# Substitutions in a minibinder against an MmcQ/YjbR family protein

A loop tryptophan, flanked by a methionine and a nearby glutamate, marks one edge of the site on the target, an MmcQ/YjbR family DNA-binding protein from Actinomycetota. The rest of the site combines leucine-rich surfaces with acidic side chains. All structures and outcomes described here were computed by a predictive model, not measured.

Target sequence: MRLPEVTEGTFYGTAALKVRGKGFCRMWSEREYNRDDVHDSEVLVVFCEPEAKESLLDSYPEVLFSTPHYEGYGAMLIRLGEVDLEDLAEWLEDSYRRRAPAALLRRLDR

Starting 65-residue binder: MKTVKEVVEDIYEELKKEGKIPSKEELFEAVSKVLKEFGPPNSPIGEIIYRILVELVVREVRRNQ

Backbone model:
């Protein structure tokens, strides 16, 4: 199986995955852990519907969070140490679909 | 239902049994073997999950060096 138009931002230690040059998820590095003072899990950043963000955070408080740095931004933080594969897949797909071009999404939907 | 952390730990333990530092290709194979029992994703998202798992395992290896 091949993923259409997905690229990495770097080799080993990749901080971001992109679709057609747009980042749709990013792993935190040491800078982000220290900036936001969160050290209990590896963290993945994904895009989300801004209007749905607070409801998602309220529904999954052990897994999803935000920090002041992300206030007012259509992104949320996933504790990779707490998330199951099914939820991760769902949120990654939503983020991918928010960033991918419409033509690509039509191809995925067939 | 396994968490991502549990999957990463399973992969790391499998690699430790081999007693070597894996290549990127060997990491990808190990991730695939572990996820085979749980049904691999057949969508573009499945490849993304594999890449995230590989990166998490790389970080775990570095953390223990």
């Amino acid at each position: 199986m091949r993923l259409p138009e997905v690229t990495e931002g770097t080799f080993y230690g990749t901080a971001a995955l992109k679709v057609r040059g747009k980042g749709f998820c990013r792993m935190w590095s040491e800078r982000e852990y220290n900036r936001d003072d969160v050290h209990d899990s590896e963290v993945l950043v994904v895009f989300c519907e801004p209007e749905a963000k607070e409801s998602l955070l309220d529904s999954y408080p052990e897994v999803l969070f935000s920090t002041p740095h992300y206030e007012g931004y259509g992104a949320m933080l996933i504790r990779l140490g707490e998330v199951d594969l099914e939820d991760l897949a769902e949120w990654l797909e939503d983020s991918y679909r928010r960033r991918a071009p419409a033509a690509l999404l039509r191809r995925l939907d067939r | 239902m396994k968490t991502v952390k549990e999957v990463v730990e399973d992969i790391y333990e499998e690699l430790k049994k081999e007693g070597k530092i894996p290549s990127k290709e060997e990491l990808f194979e190990a991730v695939s073997k572990v996820l085979k029992e749980f049904g691999p994703p057949n969508s573009p998202i499945g490849e993304i999950i594999y890449r995230i798992l590989v990166e998490l395992v790389v970080r775990e290896v570095r953390r223990n060096q």

Substitutions always refer to the binder. Each variant was compared with its parent, the best design up to that point.

## 1. K5Y + R59H

Binder Lys5, in helix 1, lay against target Gly81. Arg59, in helix 3, contacted target Met27, hydrogen-bonded to the Trp28 backbone and formed a salt bridge with Glu42. The pair was predicted to be a major setback. No reliable pose emerged, although a shorter, mostly neutral histidine would be unlikely to reproduce arginine's interactions.

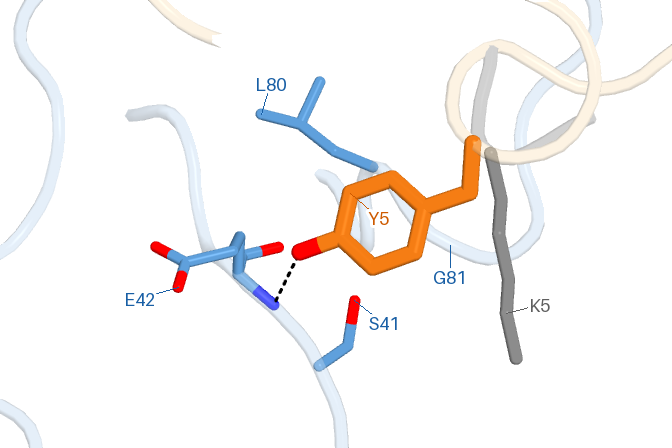
K5Y near target Leu80 and Gly81, with the old side chain gray, the new one orange and target residues blue. Each close-up shows one of several predicted models, with close polar atoms joined by dashes; a bond that most other predictions lack is treated as absent in the text.

## 2. V7A + R59E

Binder Val7, in helix 1, rested on target Leu85, while Arg59 engaged Met27, Trp28 and Glu42. Predicted affinity decreased relative to the parent. Neither new residue kept a steady contact. Alanine probably fell short of Leu85, and glutamate cannot form a salt bridge with Glu42.

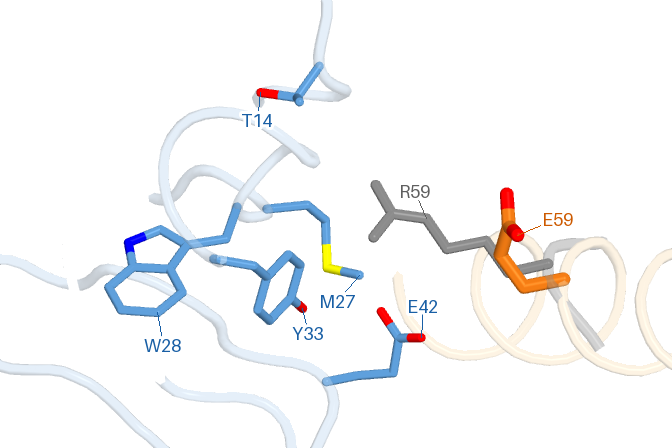
R59E near target Met27, Trp28 and Glu42.

## 3. S43T + R62Y

Binder Ser43, in the loop before helix 3, grazed target Met1, and Arg62 grazed target Tyr12. This was expected to be a much poorer binder than the parent. It had no dependable pose, which such marginal contacts do not explain.

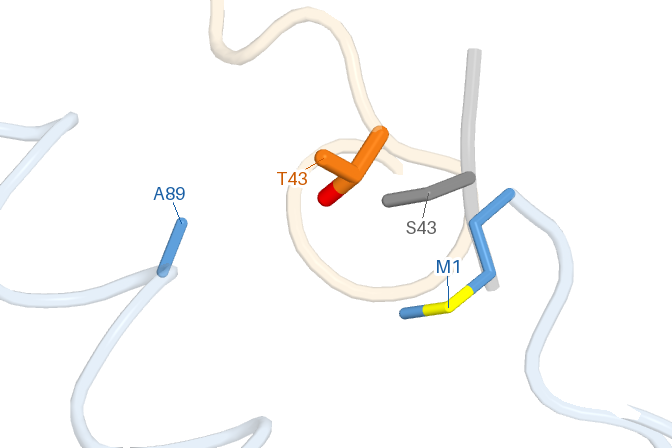
S43T near target Met1 and Ala89.

## 4. T3S + I49F

Binder Thr3, just before helix 1, contacted target Val83, and Ile49 in helix 3 contacted Ala89. The change was likely a setback. Ser3 only brushed the target. Phe49 reached target Leu85 and Leu88 as well as Ala89, but binder Glu55 left Met27 and Arg59 lost its bond to Trp28, suggesting that the ring displaced helix 3.

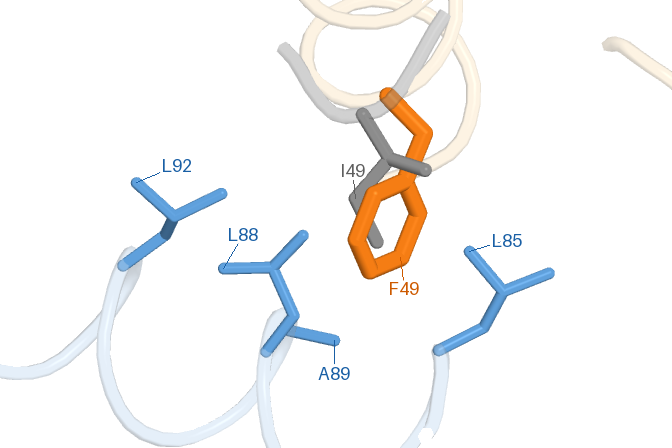
I49F near target Leu85, Leu88, Ala89 and Leu92.

## 5. F38H + I45A

Binder Phe38, in helix 2, had no steady target contact. Ile45, at the start of helix 3, lay against target Ala89, Leu92 and Glu93. Modelled affinity rose sharply, and this variant became the parent.

Ala45 touched only Ala89, but binder Pro41 gained target Leu85 and Ala89, and Val4 gained Leu80. The smaller side chain may have let the binder settle closer. His38 made no steady contact either, though an indirect contribution remained possible.

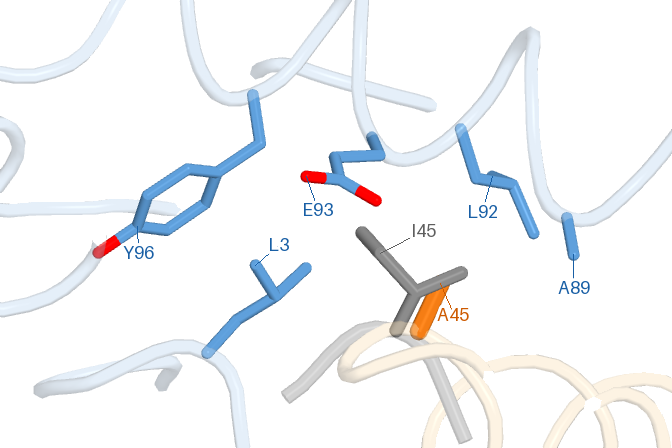
I45A near target Ala89, Leu92 and Glu93.

## 6. P44G + E47Y + R59M

The binder's loop residue Pro44 nestled against target Arg2, Leu3, Glu93 and Leu108, with a backbone hydrogen bond to Leu3. Glu47 formed a salt bridge with target Arg2, and Arg59 with Glu42. The variant was predicted to bind less well than the parent.

Gly44 kept only the backbone bond. Tyr47 contacted target Arg2 and Val6 and bonded to the Leu3 backbone, while Met59 touched Met27 and Glu42 without polar bonds. The lost proline packing and salt bridges plausibly outweighed the gains.

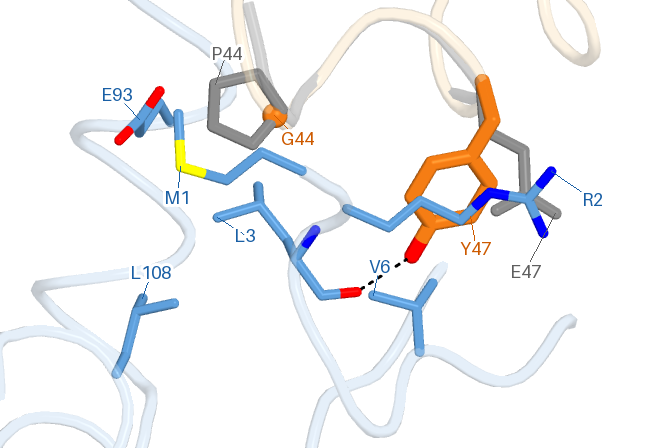
P44G + E47Y near target Arg2, Leu3, Val6, Glu93 and Leu108.

## 7. M1S + F28R

Binder Met1 lay on target Asp84 and Glu86, and Phe28 in helix 2 had no steady contact. The pair was likely an improvement and was carried forward. Ser1 only skimmed target residues 84–86 and Arg28 made no steady contact, so the contacts did not explain the gain. More polar side chains may suit these positions on an acidic target.

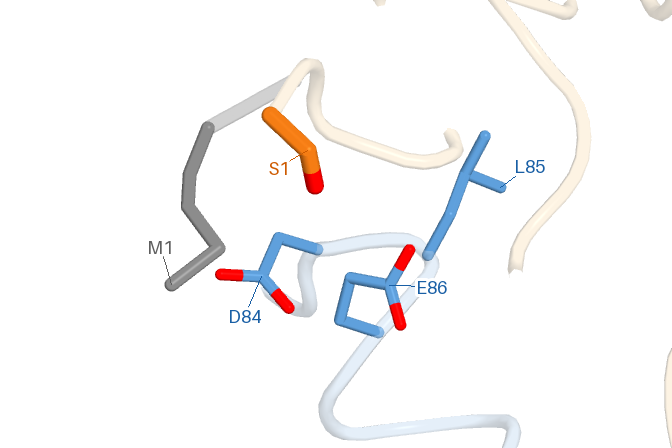
M1S near target Asp84, Leu85 and Glu86.

## 8. K5R + R59E

Binder Lys5 touched target Gly81, and Arg59 linked Met27, Trp28 and Glu42. Computed affinity fell far below the parent's. Arg5 preserved the Gly81 contact, whereas Glu59 disengaged and binder Glu55 lost Met27. The charge reversal at position 59 was the more probable cause.

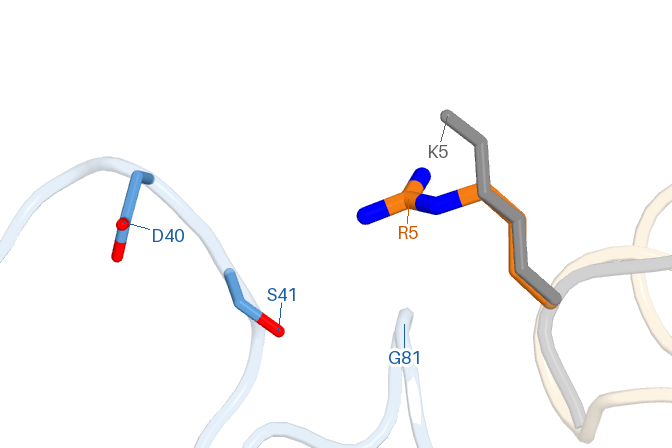
K5R near target Asp40, Ser41 and Gly81.

## 9. K2P + K5R + I48D

Binder Lys2 shared a backbone hydrogen bond with target Leu85, and Lys5 touched Gly81. Ile48, in helix 3, lay among target Leu3, Val6, Leu17, Phe24 and Leu92. The variant was predicted to be a better binder and became the parent.

Pro2 kept the backbone bond and added packing against Leu85. Arg5 bonded to the Gly81 backbone and formed a salt bridge with Glu82, while Ser1 gained a bond to the Glu86 backbone. Asp48 retained only Leu17. The firmer N-terminal attachment may have offset that hydrophobic loss, but no substitution was isolated.

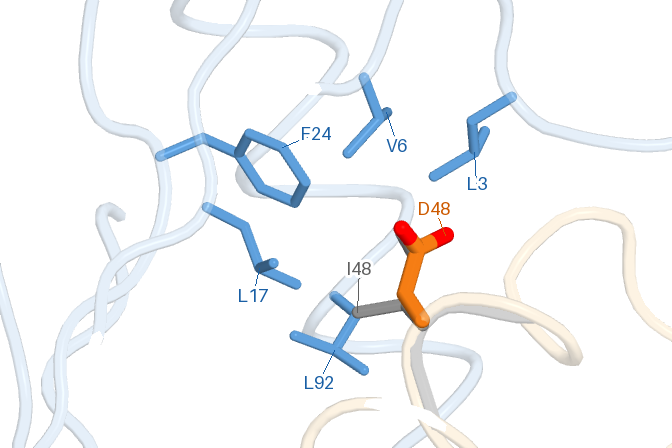
I48D near target Leu3, Val6, Leu17, Phe24 and Leu92.

## 10. V7A + R59E

This pair was revisited in the new parent, where Val7 still touched target Leu85 and Arg59 still paired with Glu42. It was predicted to be a severe setback. Ala7 lost its contact, Glu59 sat close to the like-charged Glu42, and binder Glu55 and Leu56 both left Met27. Repulsion may have loosened this end of helix 3.

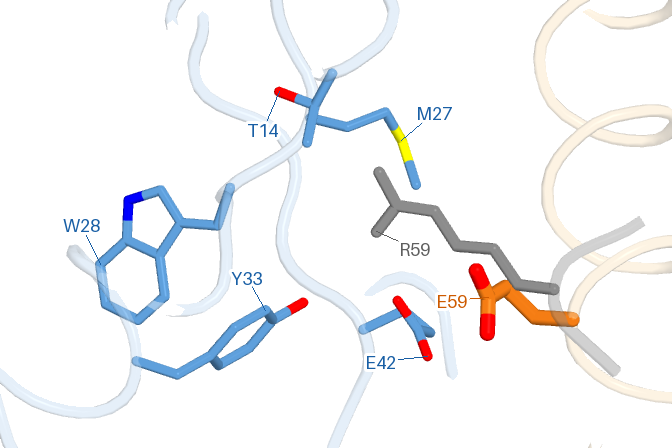
R59E near target Met27, Trp28, Tyr33 and Glu42.

## 11. S43Y + L56S

Binder Ser43 lightly touched target Met1, Ala89 and Glu93. Leu56, in helix 3, lay against target Met27, Glu42 and Leu80. Predicted affinity dropped steeply.

Tyr43 only grazed target Arg2, and Ser56 kept only Glu42. The pose shifted, with binder Pro2 and Val4 losing their hydrophobic packing. A small polar residue probably could not replace leucine between Met27 and Leu80, though the bulky tyrosine may also have contributed.

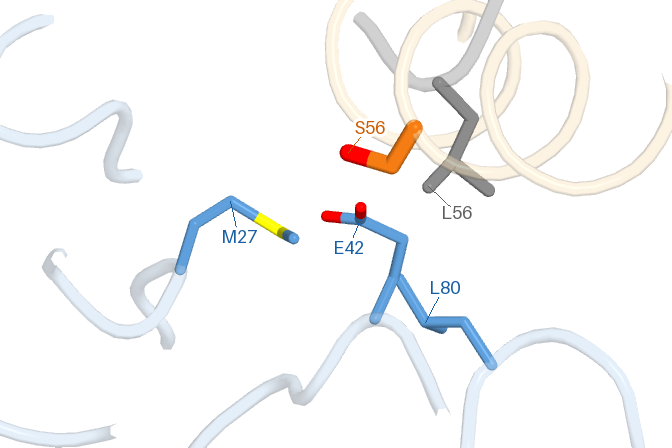
L56S near target Met27, Glu42 and Leu80.

## 12. R51S + E55L

In helix 3, binder Arg51 formed a salt bridge with target Glu8 and touched Leu17, while Glu55 rested on Ala15 and Met27. The result was expected to be a poorer binder. Ser51 hydrogen-bonded to Glu8, Leu55 kept only Ala15, and neither Ser51 nor Asp48 reached Leu17. Serine's neutral bond was perhaps a weak replacement for the salt bridge.

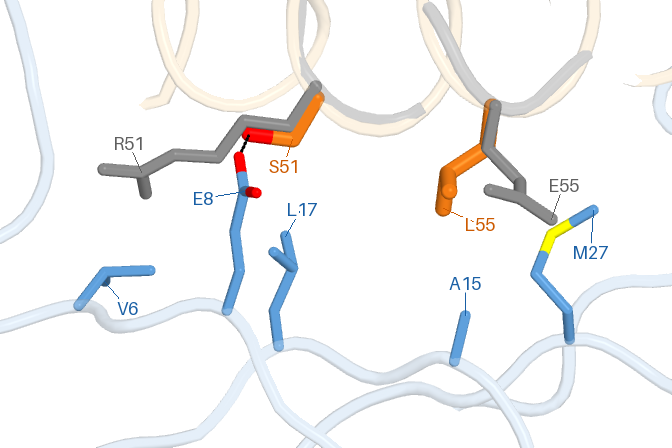
R51S + E55L near target Glu8, Ala15, Leu17 and Met27.

## 13. T3D + P41H + R59N

Binder Thr3 skimmed target residues 82–84, Pro41 lay on Leu85 and Ala89, and Arg59 engaged Met27, Trp28 and Glu42. The combination was likely a large setback. Asp3 remained peripheral, and His41 merely brushed target Glu86. Asn59 hydrogen-bonded to Glu42 but missed Met27 and Trp28. Losses at both 41 and 59 could account for the decline.

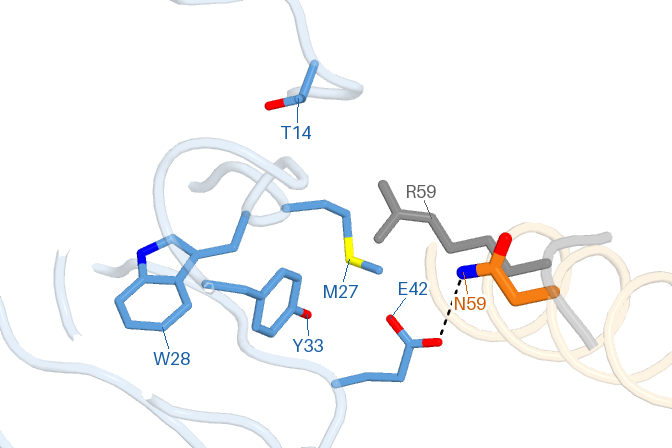
R59N near target Met27, Trp28 and Glu42.

## 14. S1E + N42S

Binder Ser1 contacted target Asp84 and Glu86 and bonded to the Glu86 backbone. The binder's loop residue Asn42 grazed Glu86. Modelled affinity decreased greatly. Glu1 kept serine's contacts and Ser42 gained hydrogen bonds to Glu86, but Glu1 also brought a negative charge close to that glutamate. Repulsion may have outweighed the added bonds.

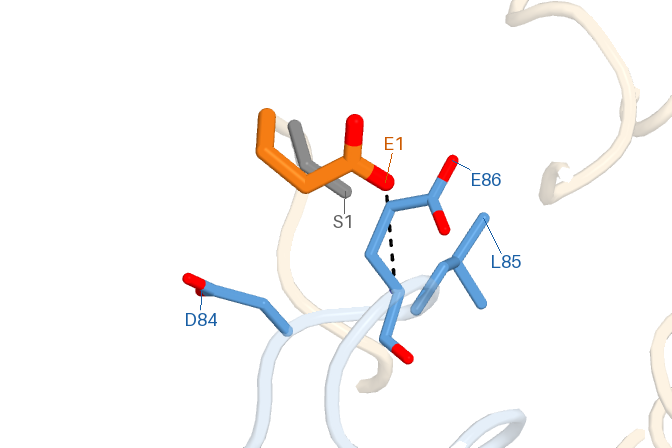
S1E near target Asp84, Leu85 and Glu86.

## 15. I49L + R59E

Binder Ile49 fitted against target Leu85, Leu88 and Ala89, and Arg59 paired with Glu42. The variant was predicted to bind far less well than the parent. Leu49 contacted Leu88 and Leu92 instead, binder Pro41 lost Leu85, and Glu59 had no steady partner. Because every variant carrying R59E had declined, the leucine's own effect was unclear.

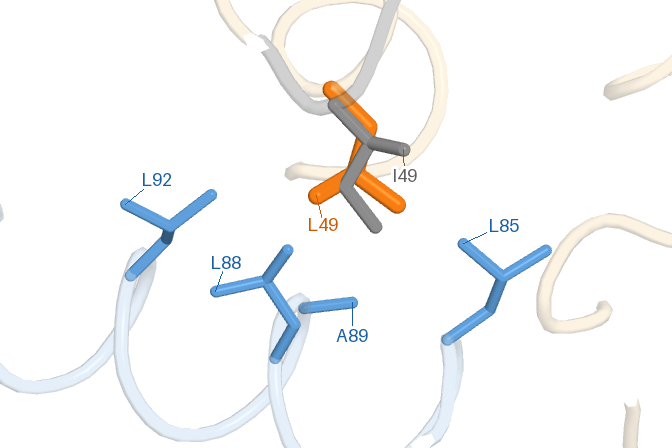
I49L near target Leu85, Leu88, Ala89 and Leu92.

## 16. E37K + R51S + E55L

Binder Glu37, in helix 2, had no steady contact. Arg51 engaged target Glu8 and Leu17, and Glu55 touched Ala15 and Met27. This was likely a setback.

Lys37 did not engage the target, and Ser51 again hydrogen-bonded to Glu8. This time Leu55 kept Met27, and binder Arg28 formed a salt bridge with Glu8. Neither rescued the design, suggesting that Arg51's combined reach to Glu8 and Leu17 mattered.

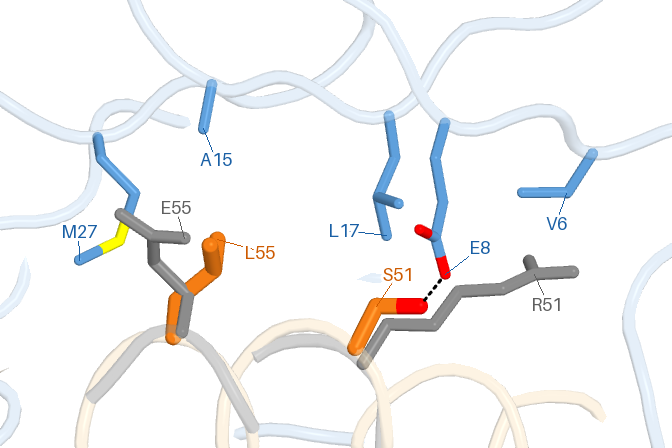
R51S + E55L near target Val6, Glu8, Ala15, Leu17 and Met27.

## 17. P2E + T3V + I52V

Binder Pro2 touched and bonded to target Leu85, and Thr3 skimmed residues 82–84. Ile52, in helix 3, lay among target Leu44, Leu80 and Leu92. Computed affinity fell markedly, and no trustworthy pose was obtained. Valine may have underfilled the leucine cluster, or Glu2 may have been repelled by nearby acidic residues.

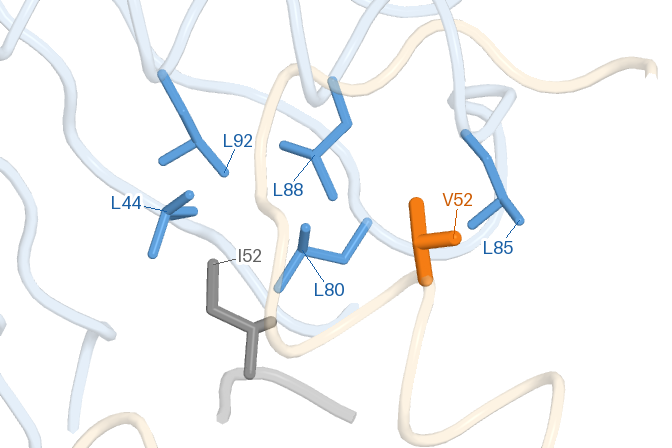
I52V, with the variant laid onto the parent's pose, near target Leu44, Leu80 and Leu92.

## 18. V7S + P44A + R59Y

Binder Val7 touched target Leu85, Pro44 lay against target residues 1–3, Glu93 and Leu108, and Arg59 engaged Met27, Trp28 and Glu42. This was predicted to be a far poorer binder. Its pose was uncertain, and with separate contact regions altered together, no single cause could be assigned.

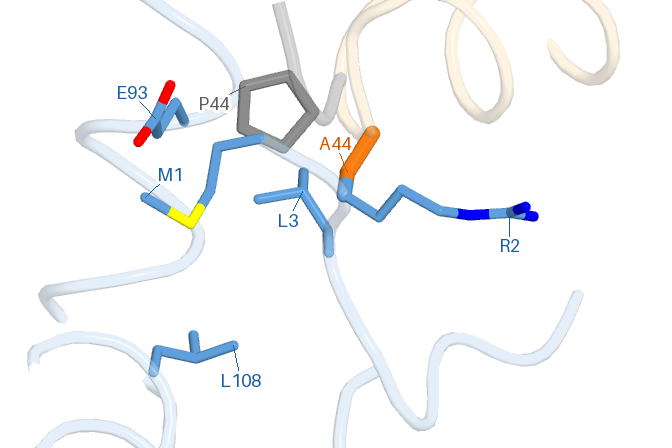
P44A near target Met1, Arg2, Leu3, Glu93 and Leu108.

## The best design and what the target favored

Variant 9 was the best overall, carrying M1S, K2P, K5R, F28R, F38H, I45A and I48D. It was predicted to bind far better than the starting design, with a confidently modelled interface.

Final sequence: SPTVREVVEDIYEELKKEGKIPSKEELREAVSKVLKEHGPPNSPAGEDIYRILVELVVREVRRNQ

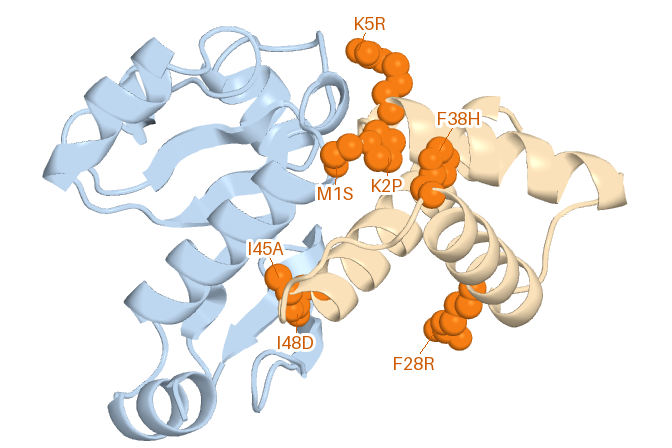
The final complex, with the target pale blue, the binder pale orange and side chains differing from the start as orange spheres.

Because substitutions came in groups, preferences at single positions remained inferences. Along helix 3, the predictions favored aliphatic side chains at binder positions 49, 52 and 56, against the target's leucines and Met27, with a small residue at 45. Long, positive side chains were favored at 51 and 59, opposite target Glu8 and Glu42. Every variant that replaced Arg59 fared worse, whereas position 48 tolerated aspartate despite its hydrophobic surroundings.

At the binder's N terminus, the predictions favored backbone hydrogen bonds to target Val83 and Leu85, supported by Ser1, Pro2, Val4 and Val7, with Arg5 facing Glu82. Prolines at 41 and 44 supplied the loop's packing. The predictions disfavored negative charge near target Glu42 or Glu86, larger residues at binder positions 43 and 49, and smaller ones at 7, 44, 52 and 56.